Redesigning a minibinder for an IPT/TIG domain-containing protein

Our target is an IPT/TIG domain-containing protein from unclassified Acidobacteriota.

Target sequence: MRLRLLLLTVTALLTASLTWGQASPRVTGVEPSSGKADSDVTVTGENLGKESVSNVFLSDDATDYKATVVEQTAAKVVAKVPKVKAGSYNVSIQVGNNIFIQPVRFTVQE

Starting binder: SEREEELRLMRETMERAMRKQRRNGGKGRQYQVQPDPEVSKEEKLVLMIYVLNKYGAENFQFFLKMLLFLFFQ

Predicted starting complex, target first:
Amino acid sequence: MRLRLLLLTVTALLTASLTWGQASPRVTGVEPSSGKADSDVTVTGENLGKESVSNVFLSDDATDYKATVVEQTAAKVVAKVPKVKAGSYNVSIQVGNNIFIQPVRFTVQE
Amino acid sequence: SEREEELRLMRETMERAMRKQRRNGGKGRQYQVQPDPEVSKEEKLVLMIYVLNKYGAENFQFFLKMLLFLFFQ
Repeated sequence: MRLRLLLLTVTALLTASLTWGQASPRVTGVEPSSGKADSDVTVTGENLGKESVSNVFLSDDATDYKATVVEQTAAKVVAKVPKVKAGSYNVSIQVGNNIFIQPVRFTVQE
Repeated sequence: SEREEELRLMRETMERAMRKQRRNGGKGRQYQVQPDPEVSKEEKLVLMIYVLNKYGAENFQFFLKMLLFLFFQ
């Protein structure tokens, strides 16, 4: 009984997922891995162009801090580090109405 | 090792996403975790179960979304 309900639920979610498109923007790295506010950082990856990625953030537990995009191509985004407290942040990208938190960290230095 | 580092980073990223979804979900922000292809689907599933147990059922809908994204990439 529970298995049938779970299967129906998964099927409905699958149908909804298919309407969201199939592009998969992905960050594979950052260089440098640390830096001060206003320094440039290069975010490398796949499908990072303006047609897919609308914003790049440095994310802590509470907030997504927008990085100012200087250059953007499918393979890389060059951005300025936002003025935030020193610490370890995840690189995040906005695709449509979703923020995808990447398993890639950037350390903001004081 | 490098593999242990990748697993740790993936786990910590999932944990951050759970905390952020709890904190910001009511503000219209929708979070997703980008899967690391170097981490196997089996390893990702183990990590997701760990994170679900740690953060409880209040994030169950977010857990289902991550699970579906993992299997249908």

Every structure and outcome here comes from computation, not from experiment.

We begin with R29K+Q32E+Q34M. The binder's Arg29 forms a salt bridge with target Asp64, while its Gln32 and Gln34 pair backbone to backbone with the target strand around Ile101. This variant is predicted to bind far worse. The pairing survives, but Lys29 loses the bridge and Met34 leaves target Arg26, so side-chain contacts may matter too.

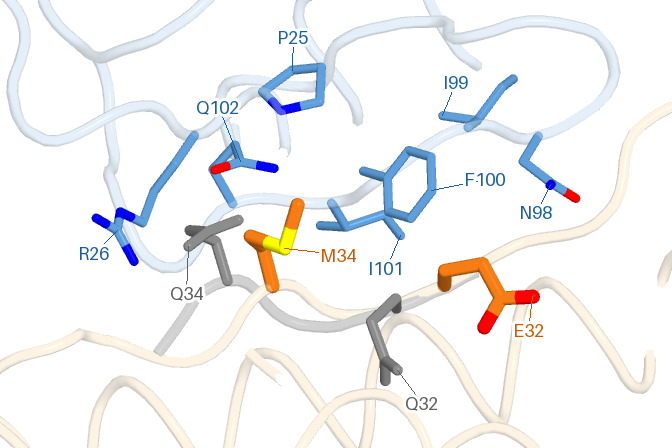
Q34M and Q32E near target Arg26 and Phe100, with old side chains gray, new ones orange and target residues blue. Here and below, any dashes link polar atoms that lie close in one sampled model; some don't hold up in repeat predictions, and the text doesn't count them.

Next comes K20R+F69Y+F72M. Binder Lys20 bridges to target Asp64 and hydrogen-bonds to the Asp60 and Thr63 backbones; binder Phe69 rests on target Phe100. The modelled interaction gets weaker. Tyr69 retains its contact and Arg20 keeps the bridge, but the arginine bonds to target Ala62 instead, perhaps fitting this loop less well.

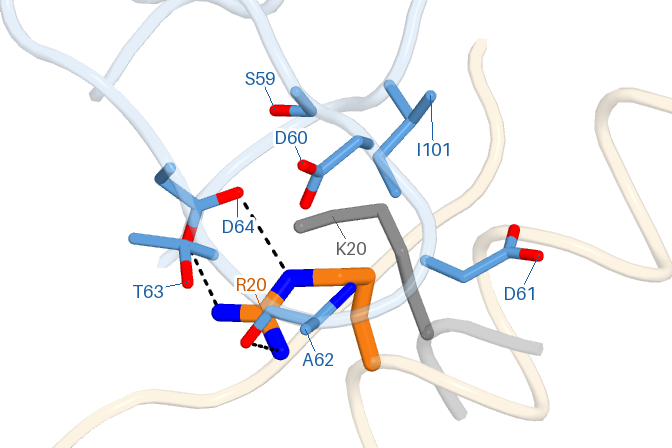
K20R beside target residues Ser59 to Asp64.

K20L+K27E+D36E replaces that same lysine, plus two loop residues with little or no target contact. It is predicted to bind worse. Leu20 lies against target Asp61, Ala62 and Thr63 without polar bonds, a loss that a new bridge from Glu36 to target Arg26 may not repay.

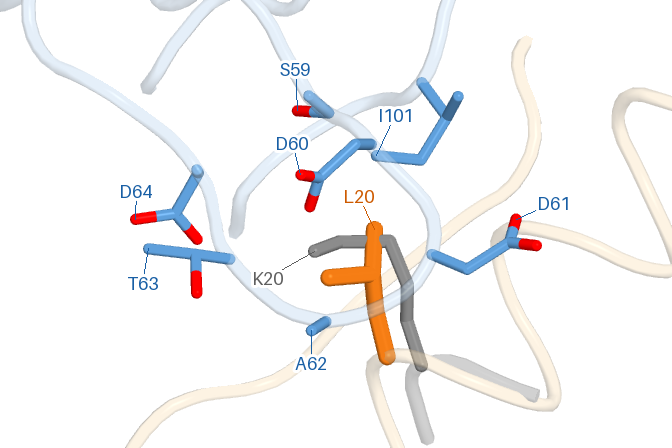
K20L beside target Asp61, Ala62 and Thr63.

Now consider E12L+R19I+G28Y+Q32N. Binder Glu12 and Arg19 form salt bridges with target Arg105 and Asp61, and Gln32 pairs with the target strand. The calculation strongly disfavors this variant. It yields no reliable bound arrangement, so we cannot trace the cause.

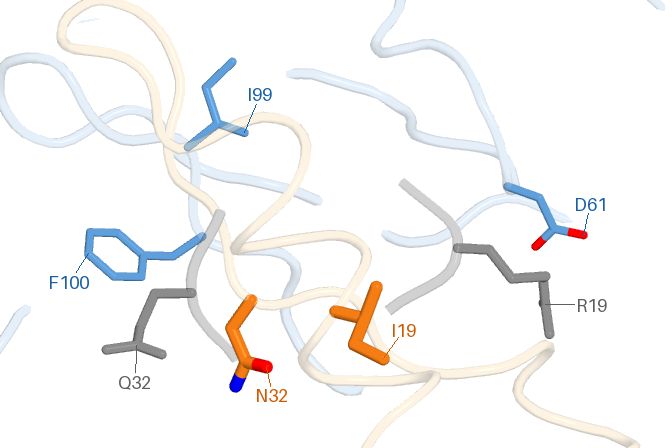
Q32N and R19I with target Asp61, Ile99 and Phe100.

K20L+F63L+K65F+L68F again replaces the loop-binding lysine, now with three third-helix residues that hardly meet the target. These substitutions are expected to hurt. Phe68 reaches target Leu13 and Ser17, but apparently this does not offset the polar bonds Leu20 gives up.

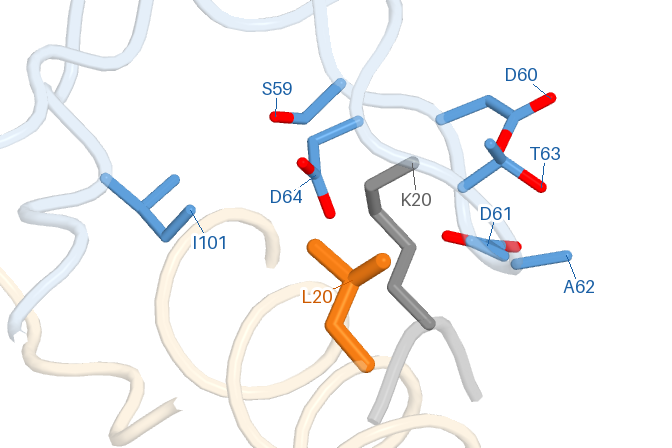
K20L with target Asp61 to Asp64 and Ile101.

In L9F+Q34L+L68A+F72L, the outgoing Leu9 sits on target Pro103 and Arg105, and Gln34 bonds to the target's Ile101 backbone. The modelled interaction gets much weaker. Leu34 loses that bond, Phe9 extends to target Val104, and binder Glu12 loses its salt bridge, possibly crowded by the ring.

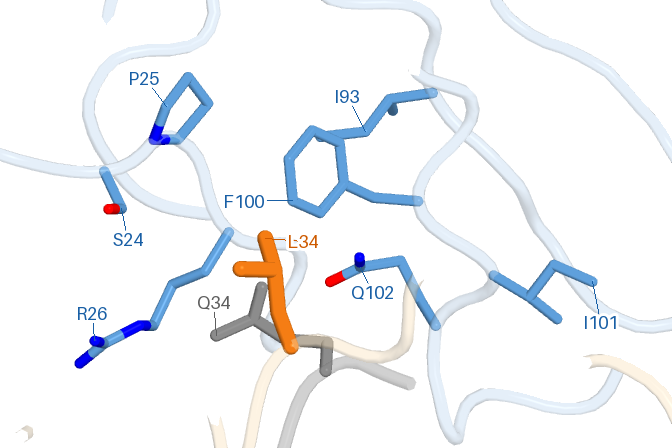
Q34L among target Arg26, Phe100 and Ile101.

What about A17W+R19H+Q73M? Binder Ala17 just grazes target Ile101, and Arg19 pairs with target Asp61. The variant is predicted to bind far worse and cannot be placed with confidence. Tryptophan may be too bulky there, though nothing isolates it.

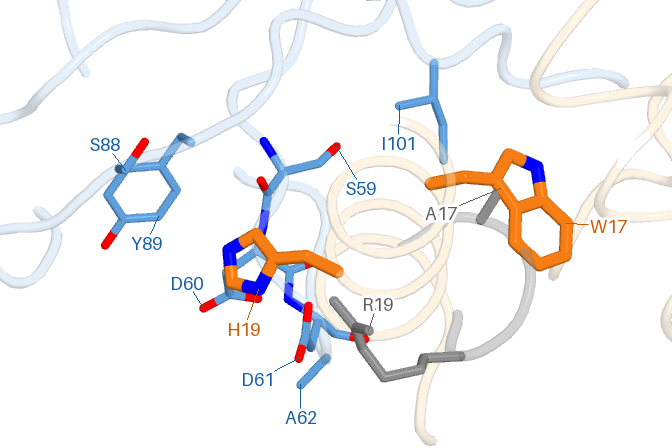
A17W and R19H, overlaid on the earlier pose, near target Asp61 and Ile101.

With T13Y+R23Y+G28N+Q34G, we replace Thr13, which hydrogen-bonds to target Asn90 between Ile101 and Pro103, along with Arg23 on target Ala62 and the strand-pairing Gln34. This is expected to hurt badly. No dependable complex emerges; plausibly tyrosine overfills a small site, or glycine loosens the backbone.

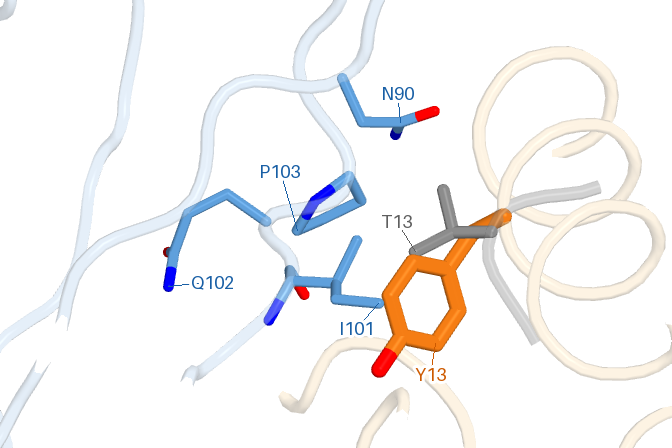
T13Y, overlaid on the earlier pose, with target Asn90, Ile101 and Pro103.

R19L+K20L+Y50E replaces the binder's Arg19 and Lys20, bridged to target Asp61 and Asp64, and a tyrosine without steady contact. It is predicted to bind better and becomes the working design. Both leucines lie against target Asp61, and binder Leu20 and Ala17 now press on target Ile101. That snugger packing, absent from the earlier Leu20 variants, may compensate for the lost bridges.

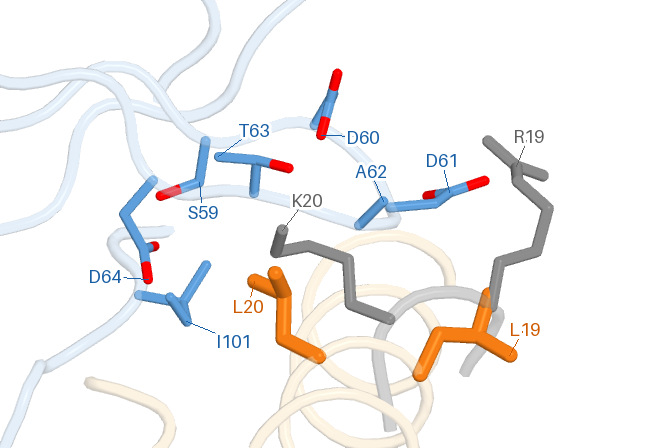
K20L and R19L beside target Asp61, Asp64 and Ile101.

From there we try R16Q+L67I+Q73D. Binder Arg16 bridges to target Asp61 and hydrogen-bonds to Asn90 and the Ser59 and Ser88 backbones; binder Leu67 touches target Thr9. The set is predicted to weaken binding sharply, leaving no trustworthy placement. Glutamine, shorter and neutral, probably cannot sustain arginine's network.

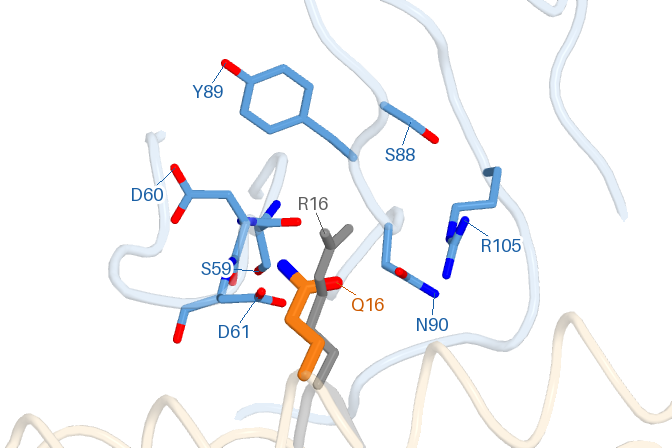
R16Q, overlaid on the earlier pose, among target Asp61, Ser88 and Asn90.

In L19N+F63Q+Q73S, only the outgoing Leu19 has a steady partner, target Asp61. The variant is heavily disfavored by the calculation. Asn19 still touches that aspartate, while binder Ala17 slips off target Ile101. Asparagine's poor helix propensity may contribute, since the contacts explain little.

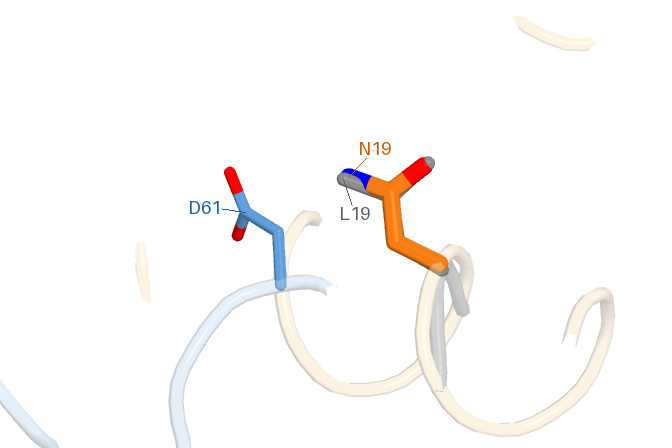
L19N beside target Asp61, with the old binder overlaid on the new pose.

M48L+M66I+F69N swaps two methionines lacking steady contacts, and Phe69, which leans on target Phe100. The modelled interaction is about unchanged, and the working design stays. Asn69 makes no steady contact, suggesting that the aromatic pairing is dispensable.

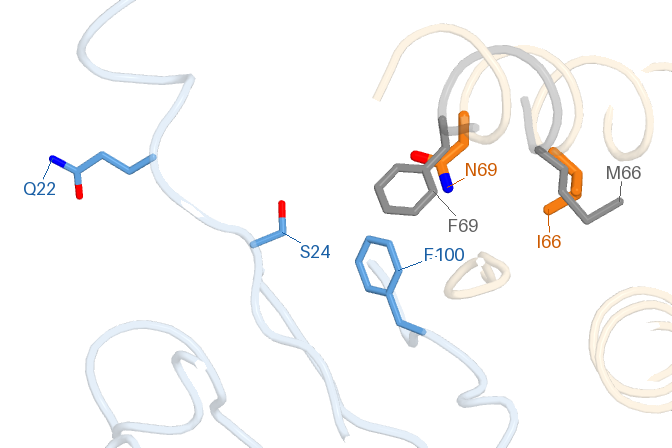
F69N and M66I with target Gln22, Ser24 and Phe100.

Then comes L9A+R29W+L45S+F72R. Leu9 covers target Pro103 and Arg105, Arg29 bridges to target Asp64, and the other two touch target Thr9 and Ser17. This variant is predicted to bind much worse. The binder shifts, Trp29 trades the bridge for packing on target Gln94 and Asn97, and Ala9 scarcely reaches the surface. Binder Ala17 and Leu20 also leave target Ile101, suggesting a poorly seated first helix.

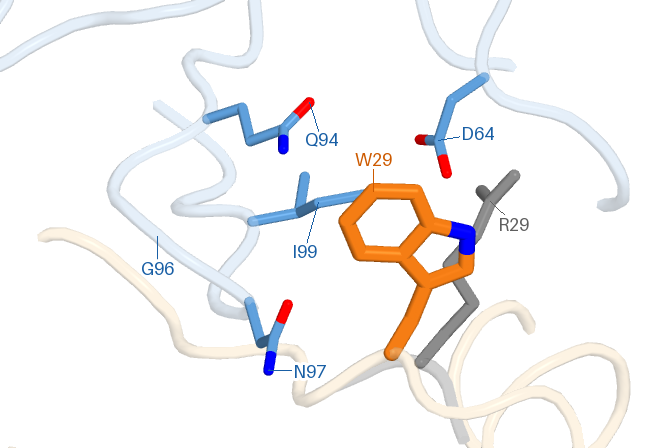
R29W near target Asp64, Gln94 and Asn97.

In E5R+L9V+L52F+F71L, Leu9 starts on that same patch, Leu52 and Phe71 touch target Leu5 and Leu13, and Glu5 has no steady partner. The calculation favors this variant, and we carry it forward. Val9 keeps both contacts, the other three make none steadily, and binder Arg16 adds packing on target Asp61, although binder Arg29 loses its bridge. The contacts offer no clear explanation.

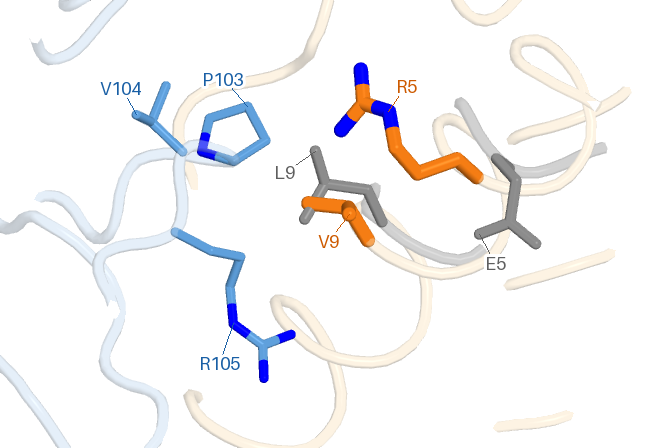
L9V and E5R with target Pro103, Val104 and Arg105.

E12D+R16Y+L20I alters the binder's bridge to target Arg105, its Arg16 network and its leucine on the target loop. The modelled interaction becomes far weaker. Asp12 loses the bridge, Tyr16 exchanges arginine's polar bonds for one to target Arg105, and Ile20 misses target Thr63 and Ile101. Any of these could contribute.

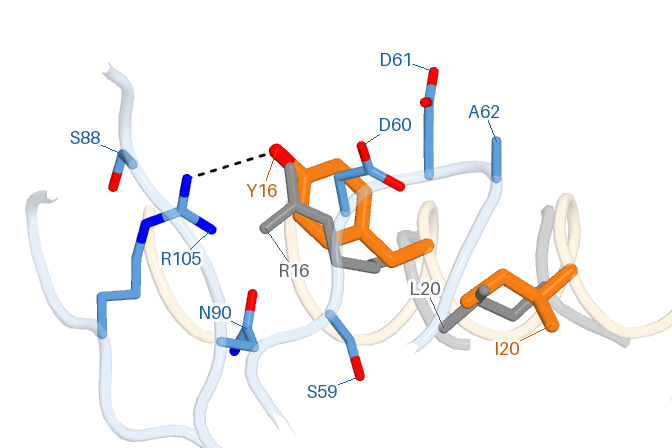
R16Y and L20I near target Asp61, Asn90 and Arg105.

E12D+A17L+L19I also changes the bridging Glu12, with Ala17 near target Ile101 and Leu19 on target Asp61. It is expected to hurt greatly. Leu17 and Ile19 pack against those partners, but Asp12 again loses the bridge, and binder Gln32 drops a backbone bond. Aspartate seems too short, and the larger Leu17 may disturb the fit.

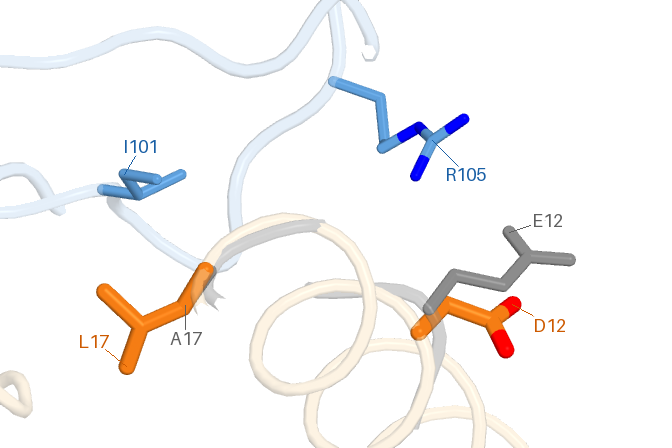
E12D and A17L with target Ile101 and Arg105.

Take M10I+L20Q+F72W, where Met10 touches target Pro103 and Leu20 spans the target's loop and Ile101. This is predicted to weaken binding substantially. Gln20 hydrogen-bonds to the loop but leaves Ile101, Ile10 only brushes the proline, and Trp72 meets target Ser17. The new bonds may not make up for lost nonpolar packing.

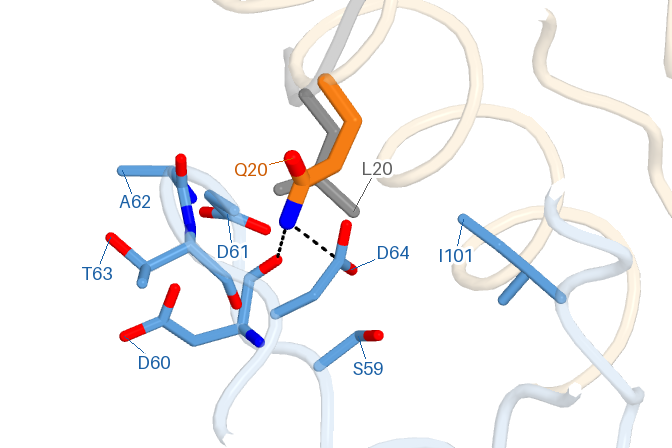
L20Q beside target Asp60, Thr63, Asp64 and Ile101.

E6R+E42A+F60P changes one residue in each helix, none in steady contact with the target. It is predicted to strengthen binding and becomes the working design. The new residues also stay clear, but binder Arg29 regains target Asp64. The effect may be indirect, through charge or helix shape.

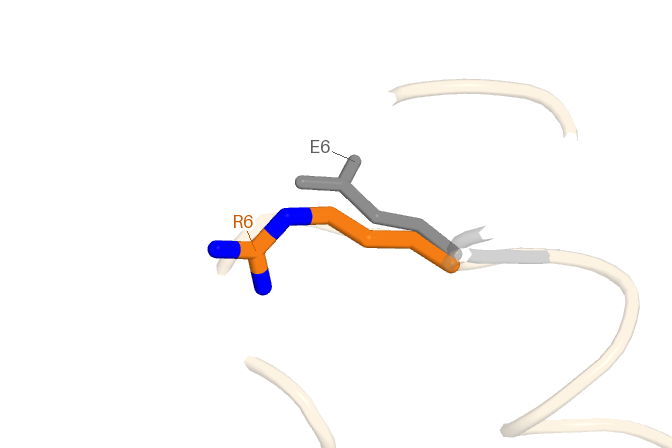
E6R on the binder, with no target residue near enough to draw.

That is our best design, combining R19L+K20L+Y50E, E5R+L9V+L52F+F71L and E6R+E42A+F60P. It is predicted to bind far better than the start, with a confidently modelled interface.

Final binder: SERERRLRVMRETMERAMLLQRRNGGKGRQYQVQPDPEVSKAEKLVLMIEVFNKYGAENPQFFLKMLLFLLFQ

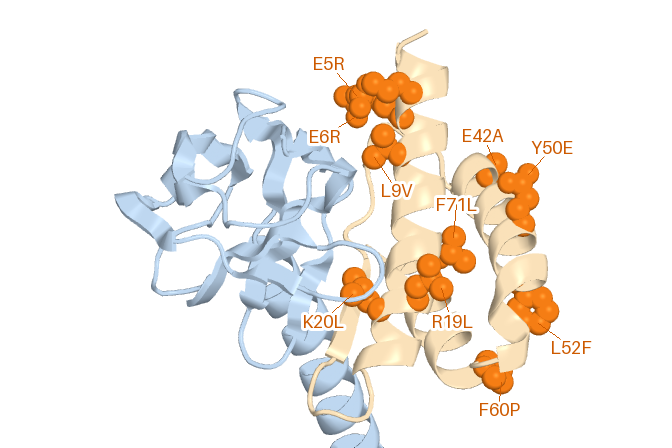
The final complex, with the target pale blue, the binder pale orange and side chains that differ from the start as orange spheres.

So what does this target want? On the binder's first helix, the predictions favor Glu12, long enough to reach target Arg105, a compact Thr13 bonding to target Asn90, and Arg16 linking target Asp61, Asn90 and nearby backbone. Around them, they favor moderate nonpolar side chains: Val9 and Met10 on target Pro103, a small Ala17, and Leu19 with Leu20 along the target loop.

The favored designs also pair binder residues 30 to 34 with the backbone of target Ile99 and Ile101, with the binder's Tyr31, and usually Arg29, engaging target Asp64. The predictions argue against shortening Glu12, replacing Arg16, adding bulk at binder positions 13 or 17, or putting amides in place of the paired leucines. Since substitutions always came in groups, each of these preferences remains an inference.